The target is an Arm DNA-binding domain-containing protein from Pseudomonadota, possibly just one domain of the full protein.

Target sequence: MLNDAKLRGAKPRDKAYKLTDSHRLYLEVKPSGGKLWRWNYSYDGKQKSMNFGIYPMVSLLDARTKRDEAYAVLC

The site spans a helical face (Lys66, Glu69, Ala70, Val73, Leu74), strand residues (Lys30, Met50 through Gly53) and loop residues (Pro31, Ser32, Ile54, Pro56, Met57). Our binder is a nanobody, numbered sequentially rather than by an antibody scheme.

Starting nanobody: EVQLVESGGGLVQAGGSLRLSCAASGFTIRGYDFYWYRQAPGKEREWVAAINSRGSTYYADSVKGRFTISRDNSKNTVYLQMNSLKPEDTAVYYCNVQKYLGPFGRFSYWGQGTQVTVSS

Modelled complex:
């Protein structure tokens, strides 16, 4: 599970990397330093991904809410 | 038709200031979130600043304390005040508007960009 300290403290690396929360939500930390919320899901047997926006403008709570909303639409 | 037109870029000496404008047409900016991004030659487009529809502002660490994003709904325009400019701030600056329309819907448009060049 993520928290704000982990999100704020994440430093960019040479390659993009992930900070995983629960239920397939994660923060992608880009080499440029941008932090993008992404959510992985399955539809018609295919793995898909969507973006929920950038941290910190999209907070951890906002991202979890968007994930829960998206999951409800798929079900 | 929705348009965003950036202006105010140019050549400036290090330590100088510029004010970028993002003029919106085809919609009223009230209720929308705005972003500034920049892209230097050979690099990824990177996020710089954001302002939400309520006026809360957010900045990338590289520009905190030097750049200020603001909005003026009466002029349908968003601004980026850039102070204490450095050569590494040299890039094309892009304005982006967004609004969340639900988990599978998003309003998003990009401007054409304005060049900022900071000489030493």
């Amino acid at each position: 599970m993520l928290n704000d300290a982990k999100l704020r403290g994440a430093k960019p690396r040479d390659k993009a990397y992930k900070l995983t929360d629960s239920h397939r939500l994660y923060l992608e930390v880009k080499p440029s330093g941008g932090k993008l919320w992404r959510w992985n899901y399955s539809y018609d047997g295919k793995q898909k991904s969507m973006n929920f926006g950038i941290y910190p403008m999209v907070s951890l709570l906002d991202a979890r809410t968007k994930r829960d909303e998206a999951y409800a639409v798929l079900c | 038709e929705v348009q965003l037109v950036e202006s105010g870029g140019g050549l400036v000496q290090a330590g100088g200031s510029l004010r970028l404008s993002c003029a919106a047409s085809g919609f009223t900016i009230r209720g929308y979130d705005f972003y500034w991004y920049r892209q230097a030659p050979g690099k990824e487009r990177e996020w710089v600043a954001a302002i939400n529809s309520r006026g809360s502002t957010y900045y990338a660490d590289s520009v905190k304390g030097r750049f200020t994003i603001s909005r003026d709904n009466s002029k349908n325009t968003v601004y980026l005040q850039m102070n204490s400019l450095k050569p590494e701030d040299t890039a094309v600056y892009y304005c982006n508007v967004q609004k969340y329309l639900g988990p599978f819907g998003r309003f998003s448009y990009w401007g054409q960009g304005t060049q900022v060049t900071v000489s030493s």

Every structure and binding effect here is computed, and none is measured. Changes are always to the nanobody, and the residues they touch are the target's.

Problem: In CDR1, Asp33 packs against Met57, and Tyr35 against Ile54 and Met57. In CDR3, Tyr100 touches Lys66 and hydrogen-bonds to Glu69. Does D33N+Y35F+Y100R tighten or loosen the modelled complex?

Solution: It loosens it greatly, leaving no reliable pose. Even the conservative changes remove a charge and a hydroxyl, and Arg100 might repel the target's Lys66.

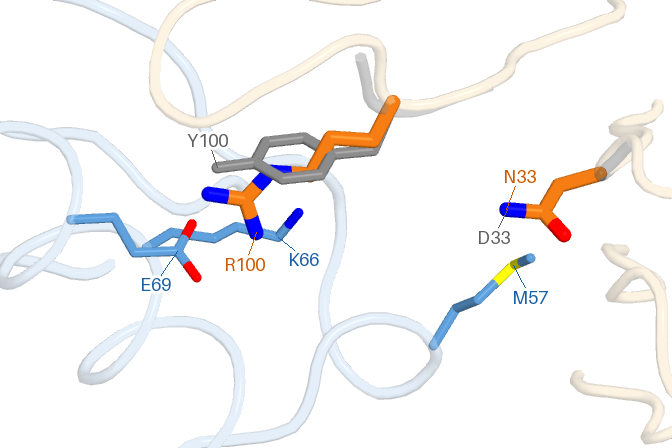
Y100R and D33N overlaid on the earlier pose near Met57, Lys66 and Glu69, with old side chains gray, new ones orange and target residues blue. Throughout, dashed lines are the polar contacts of just the one model drawn; the discussion ignores those that don't recur across predictions.

Problem: Asp33, Tyr35 and CDR2's Tyr58 all touch Met57, while CDR3's Phe104 lies against Tyr41, Met50, Ala70, Val73 and Leu74. How does D33M+Y35V+Y58V+F104I compare with the starting design?

Solution: It probably underperforms badly, and cannot be placed with confidence. Two small valines may leave the target's loop poorly covered.

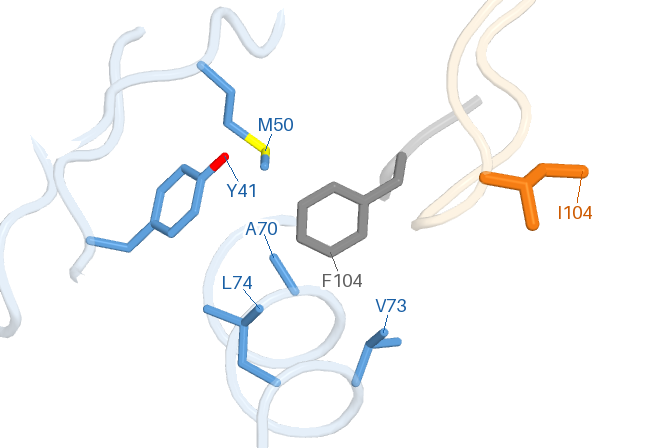
F104I overlaid on the earlier pose near Tyr41, Met50 and Leu74.

Problem: Tyr100 meets Lys66 and Glu69, Phe104 covers the hydrophobic patch around Val73, and Gly105 has no steady partner. Does Y100W+F104I+G105R weaken the predicted interaction?

Solution: No, it tightens, and this mutant becomes the current lead. Trp100 retains both partners and the hydrogen bond, adding Met50 and Phe52. Ile104 keeps only Val73 and Leu74, and Arg105 makes no lasting contact. Elsewhere, the binder's Glu44 forms a salt bridge with Lys30, Pro103 reaches Met50, and Arg106 hydrogen-bonds to Asn51's backbone. The larger ring may help by bridging helix and strand, though no change is tested alone.

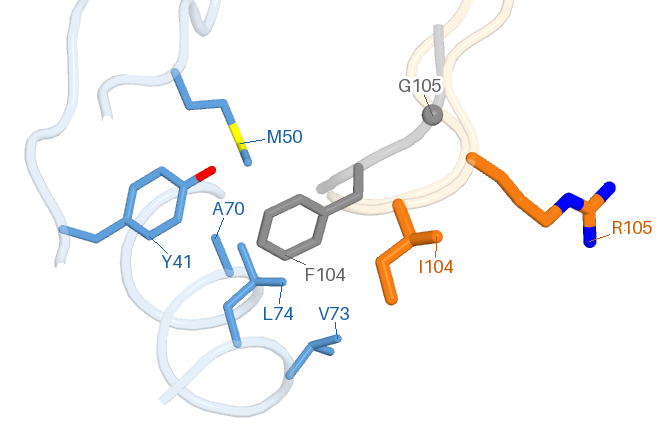
F104I and G105R near Met50, Val73 and Leu74.

Problem: Asp33 rests on Met57, CDR2's Ile51 grazes it, and Tyr58 covers both it and Pro56. Is D33F+I51A+Y58I a predicted downgrade?

Solution: Yes, a steep one, with no dependable pose. Phenylalanine may crowd the target's Met57, while isoleucine lacks tyrosine's flat packing face.

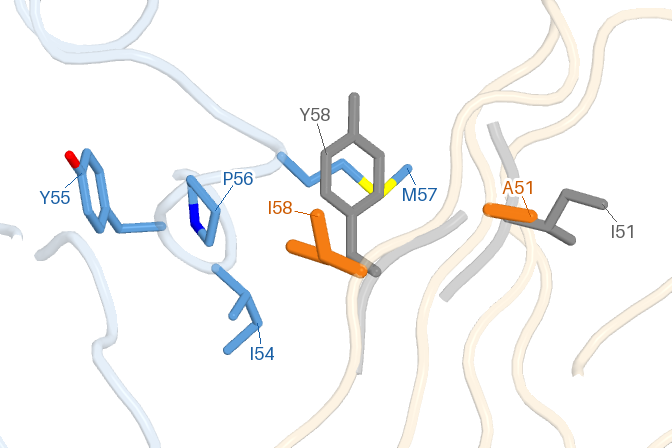
Y58I and I51A overlaid on the earlier pose near Pro56 and Met57.

Problem: Asp33 and Tyr35 share Met57, and CDR3's Gly102 brushes Glu69. What is the computed verdict on D33E+Y35T+G102E?

Solution: Strongly detrimental, with no convincing pose. Threonine gives up a ring, and Glu102 may repel the target's Glu69.

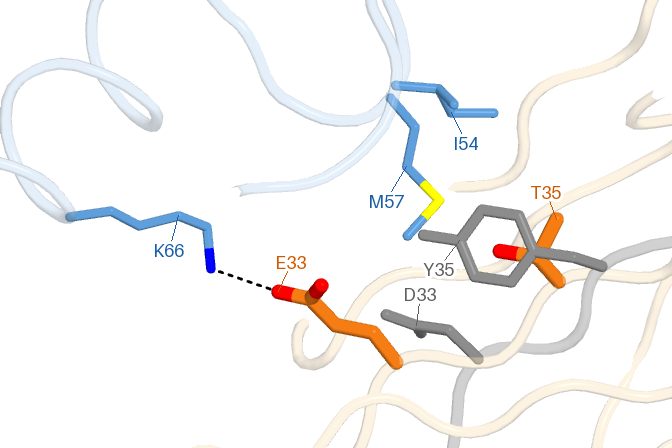
Y35T and D33E near Ile54 and Met57.

Problem: Asp33 and Ile51 border Met57, Gly102 skims Glu69, and Pro103 sits against Met50, Glu69, Ala70 and Val73. Does D33E+I51T+G102E+P103R tighten or loosen the modelled complex?

Solution: It loosens it sharply, and the placement becomes uncertain. Replacing glycine and proline together could reshape CDR3.

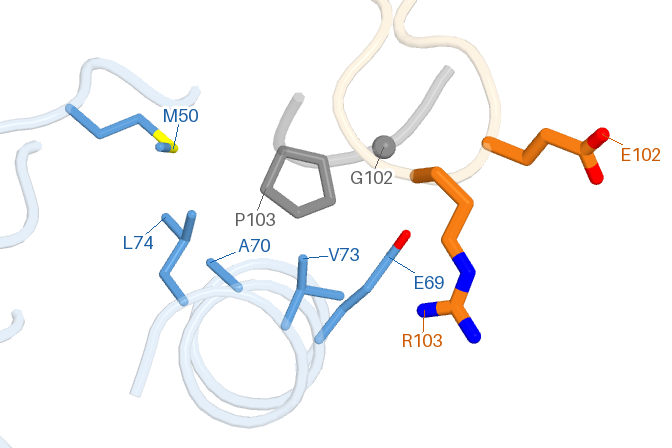
P103R and G102E overlaid on the earlier pose near Glu69 and Val73.

Problem: Tyr35 and Tyr58 flank Met57, and Pro103 lies on the target's helix. How does Y35W+Y58L+P103I compare with the current lead?

Solution: It probably falls far short, yielding no trustworthy pose. All three replacements are hydrophobic, so shape may matter more than greasiness.

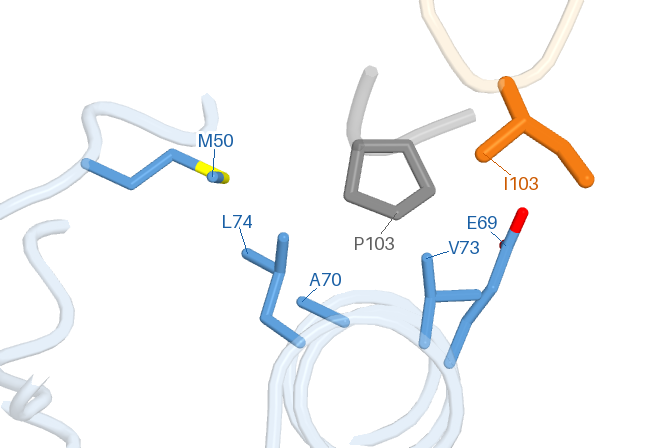
P103I overlaid on the earlier pose near Met50, Glu69 and Val73.

Problem: Tyr58 covers Pro56 and Met57, Gly102 and Pro103 border Glu69, and Arg106 bonds to Asn51's backbone. Does Y58L+G102R+P103N+R106S weaken the predicted interaction?

Solution: Yes, severely, and no clear pose emerges. Serine is probably too short to preserve arginine's hydrogen bond.

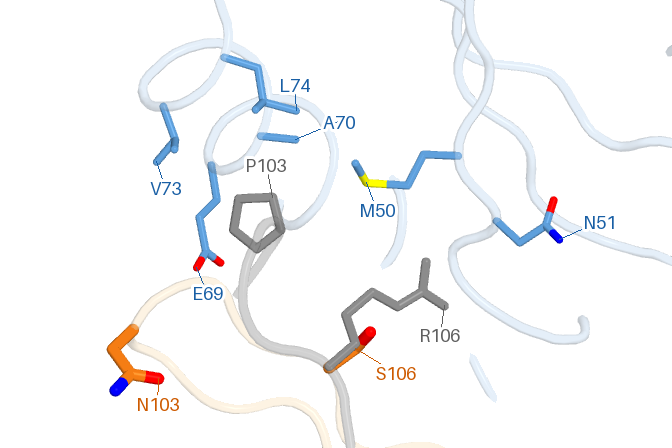
P103N and R106S overlaid on the earlier pose near Asn51 and Glu69.

Problem: Arg30 in CDR1, Ser56 in CDR2 and Phe107 in CDR3 have no steady target contacts. Is R30S+S56T+F107L a predicted downgrade?

Solution: No, an upgrade, and it becomes the current lead. The new residues also stay off the target, but Ile104 gains Met50 and Ala70, and Arg106 adds a second hydrogen bond to Asn51. The Glu44 salt bridge, Trp100's hydrogen bond and Pro103's contact with Met50 disappear. The benefit may be indirect, through how CDR3 settles.

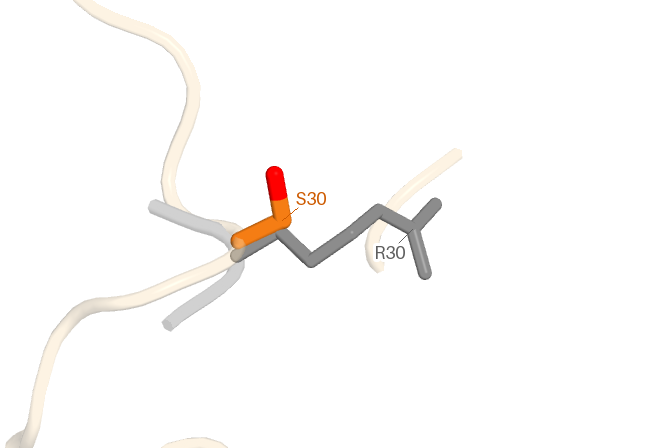
R30S, with no target residue close enough to draw.

Problem: CDR2's Asn52 grazes Met57, Pro103 touches Glu69 and Val73, and Arg106 bonds twice to Asn51. What is the computed verdict on N52D+P103L+R106H?

Solution: Highly detrimental, without a credible pose. Histidine lacks arginine's reach, and leucine may relax a turn that proline holds.

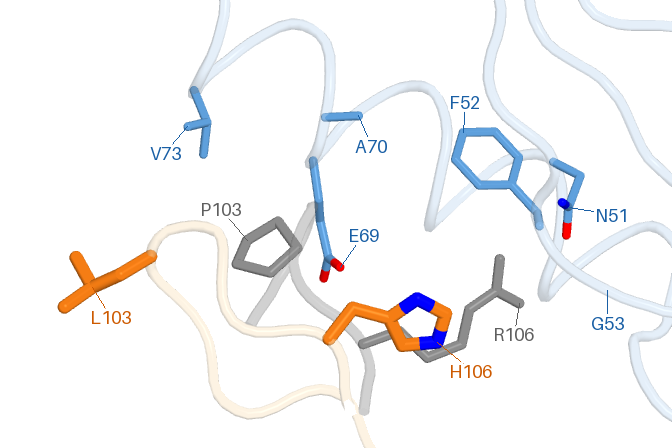
P103L and R106H overlaid on the earlier pose near Asn51, Glu69 and Val73.

Problem: Tyr35 and Tyr58 press against Met57, which Ile51 only brushes. Does Y35P+I51P+Y58D tighten or loosen the modelled complex?

Solution: It loosens it drastically, leaving the pose unresolved. Prolines could disrupt the nanobody's strands, and aspartate puts charge against a nonpolar surface.

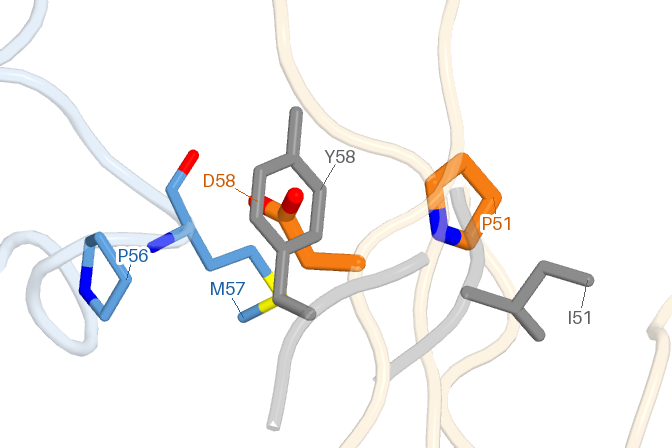
Y58D and I51P near Pro56 and Met57.

Problem: Asp33 touches Met57, Pro103 meets Glu69 and Val73, and Ile104 nestles among Met50, Ala70, Val73 and Leu74. How does D33I+P103V+I104W compare with the current lead?

Solution: It probably does far worse, with no reliable placement. Position 104 has accommodated phenylalanine, but tryptophan may be too large, or the accompanying changes may be responsible.

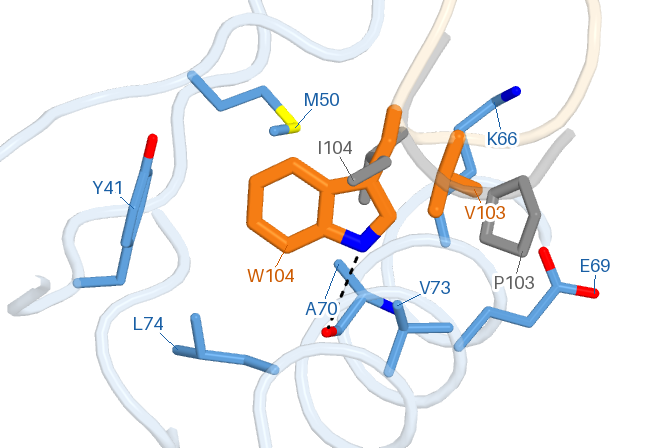
I104W and P103V near Met50, Ala70 and Val73.

Problem: In CDR2, Ala50 and Tyr58 pack against Met57, and Asn52 skims it. Does A50S+N52Y+Y58R weaken the predicted interaction?

Solution: Yes, greatly, and the model settles on no pose. Added polarity and bulk probably spoil the fit around the target's methionine.

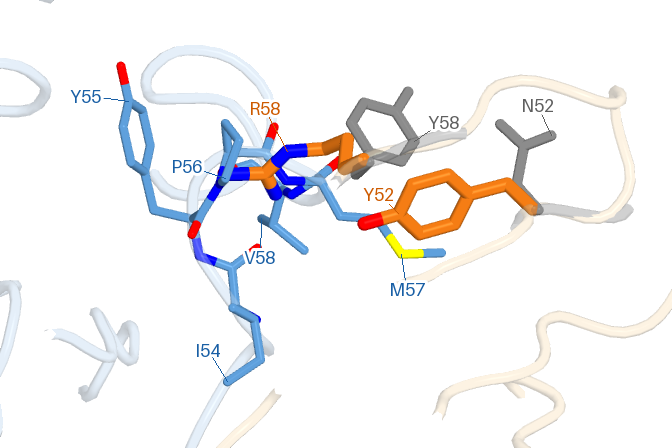
Y58R and N52Y overlaid on the earlier pose near Pro56 and Met57.

Problem: Phe34 in CDR1, Ser53 and Thr57 in CDR2, and Gly102 in CDR3 make no lasting target contact in the current lead. Is F34T+S53T+T57A+G102S a predicted downgrade?

Solution: No, an upgrade, and all four changes are carried forward. None adds a contact, and Trp100 loses touch with Lys66, so the contacts do not explain the gain.

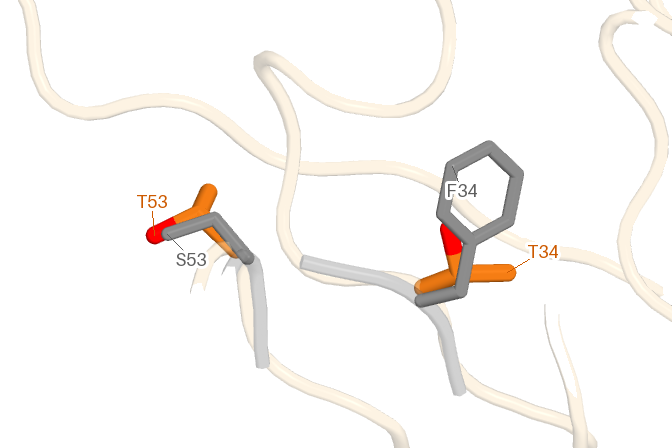
F34T and S53T, with no target residue close enough to draw.

Problem: Pro103 and Ile104 share Val73, while Arg106 holds Asn51. What is the computed verdict on P103S+I104M+R106L?

Solution: Very detrimental, with no secure pose. Leucine's side chain cannot hydrogen-bond, and serine may leave CDR3 too flexible.

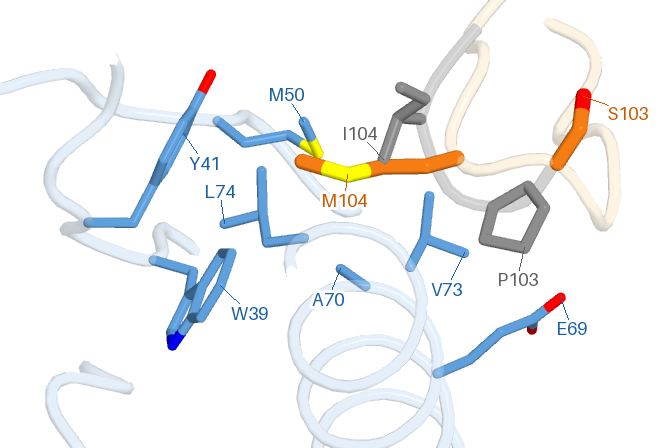
I104M and P103S near Met50, Glu69 and Val73.

Problem: Trp100 rests on Phe52, Ile104 fills the patch around Val73, and Arg106 bonds to Asn51. Does W100D+I104M+R106S tighten or loosen the modelled complex?

Solution: It loosens it substantially. Asp100 forms a salt bridge with Lys66, Met104 keeps isoleucine's partners and adds Tyr41, and Pro103 gains Ala70, but Ser106 loses contact. These gains apparently cannot replace the aromatic packing and the hydrogen bonds to Asn51.

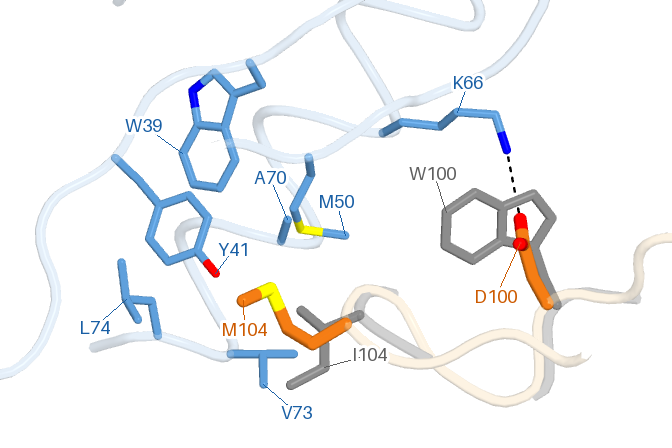
I104M and W100D near Tyr41, Met50 and Lys66.

Problem: Tyr58 lies over Pro56 and Met57, and Pro103 and Ile104 sit against the target's helix. How does Y58N+P103I+I104E compare with the current lead?

Solution: It probably trails far behind, lacking a dependable pose. Burying glutamate in a hydrophobic patch is likely costly.

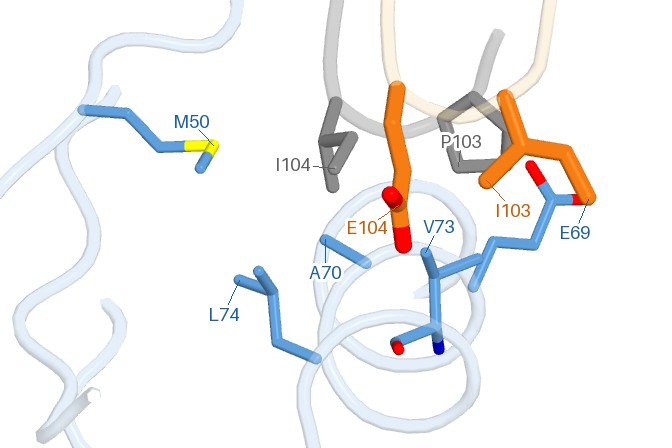
P103I and I104E overlaid on the earlier pose near Met50, Val73 and Leu74.

Problem: Tyr35 touches Ile54 and Met57, Pro103 and Ile104 meet Val73, and Arg106 reaches Asn51. Does Y35L+P103S+I104K+R106F weaken the predicted interaction?

Solution: Yes, by a wide margin, and the pose is uncertain. Lysine brings charge to the nonpolar patch, while phenylalanine removes hydrogen-bond donors.

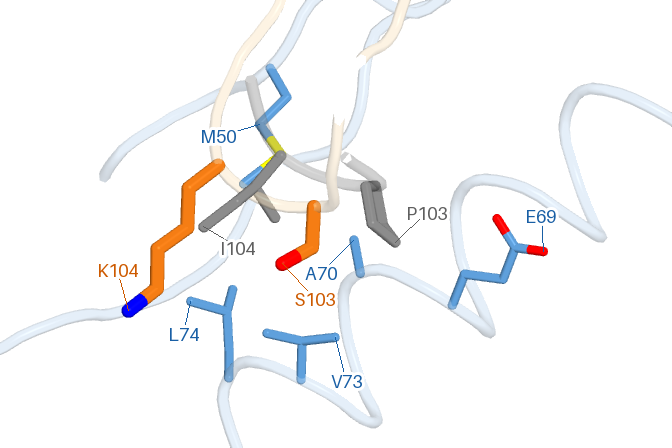
I104K and P103S near Met50, Val73 and Leu74.

Problem: Asp33 contacts Met57, Pro103 contacts Glu69 and Val73, and Ile104 spans Met50 and the helix. Is D33Y+P103L+I104V a predicted downgrade?

Solution: Yes, a large one, with no convincing pose. Tyrosine may crowd position 33, and valine may underfill the patch.

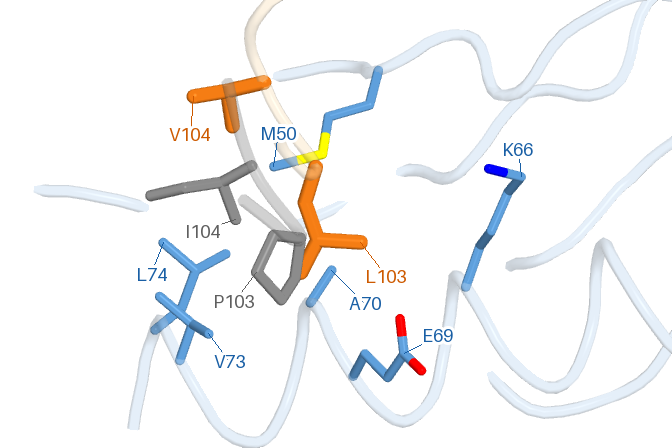
P103L and I104V near Met50, Glu69 and Val73.

The best design combines Y100W+F104I+G105R, R30S+S56T+F107L and F34T+S53T+T57A+G102S. It is predicted to be far better than the start, though confidence in its interface is only moderate.

Final nanobody: EVQLVESGGGLVQAGGSLRLSCAASGFTISGYDTYWYRQAPGKEREWVAAINTRGTAYYADSVKGRFTISRDNSKNTVYLQMNSLKPEDTAVYYCNVQKWLSPIRRLSYWGQGTQVTVSS

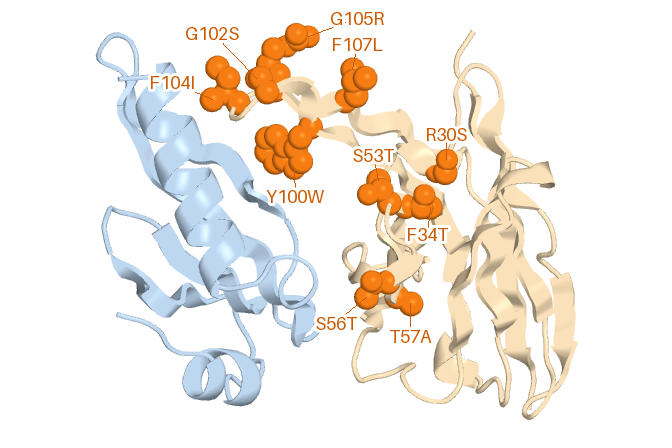
The final complex, target pale blue and binder pale orange, with side chains that differ from the start as orange spheres.

So what does this target want? At its Ile54, Pro56 and Met57, the predictions favor a largely aromatic cradle: the binder's Tyr35, Tyr37, Trp47 and Tyr58, with compact Asp33 and Ala50. From CDR3, they favor Trp100 against Phe52, a rigid Pro103 against Glu69 and Val73, a hydrophobic residue such as Ile104 among Met50, Ala70, Val73 and Leu74, and a long hydrogen-bond donor, Arg106, at Asn51.

They argue against replacing Asp33, Tyr35, Tyr58, Pro103 or Arg106, putting charge at 104, or trading the ring at 100 for a charged side chain, although these changes always come in groups and individual blame is uncertain. Once those contacts are in place, the predictions favor exploring loop positions that do not touch the target.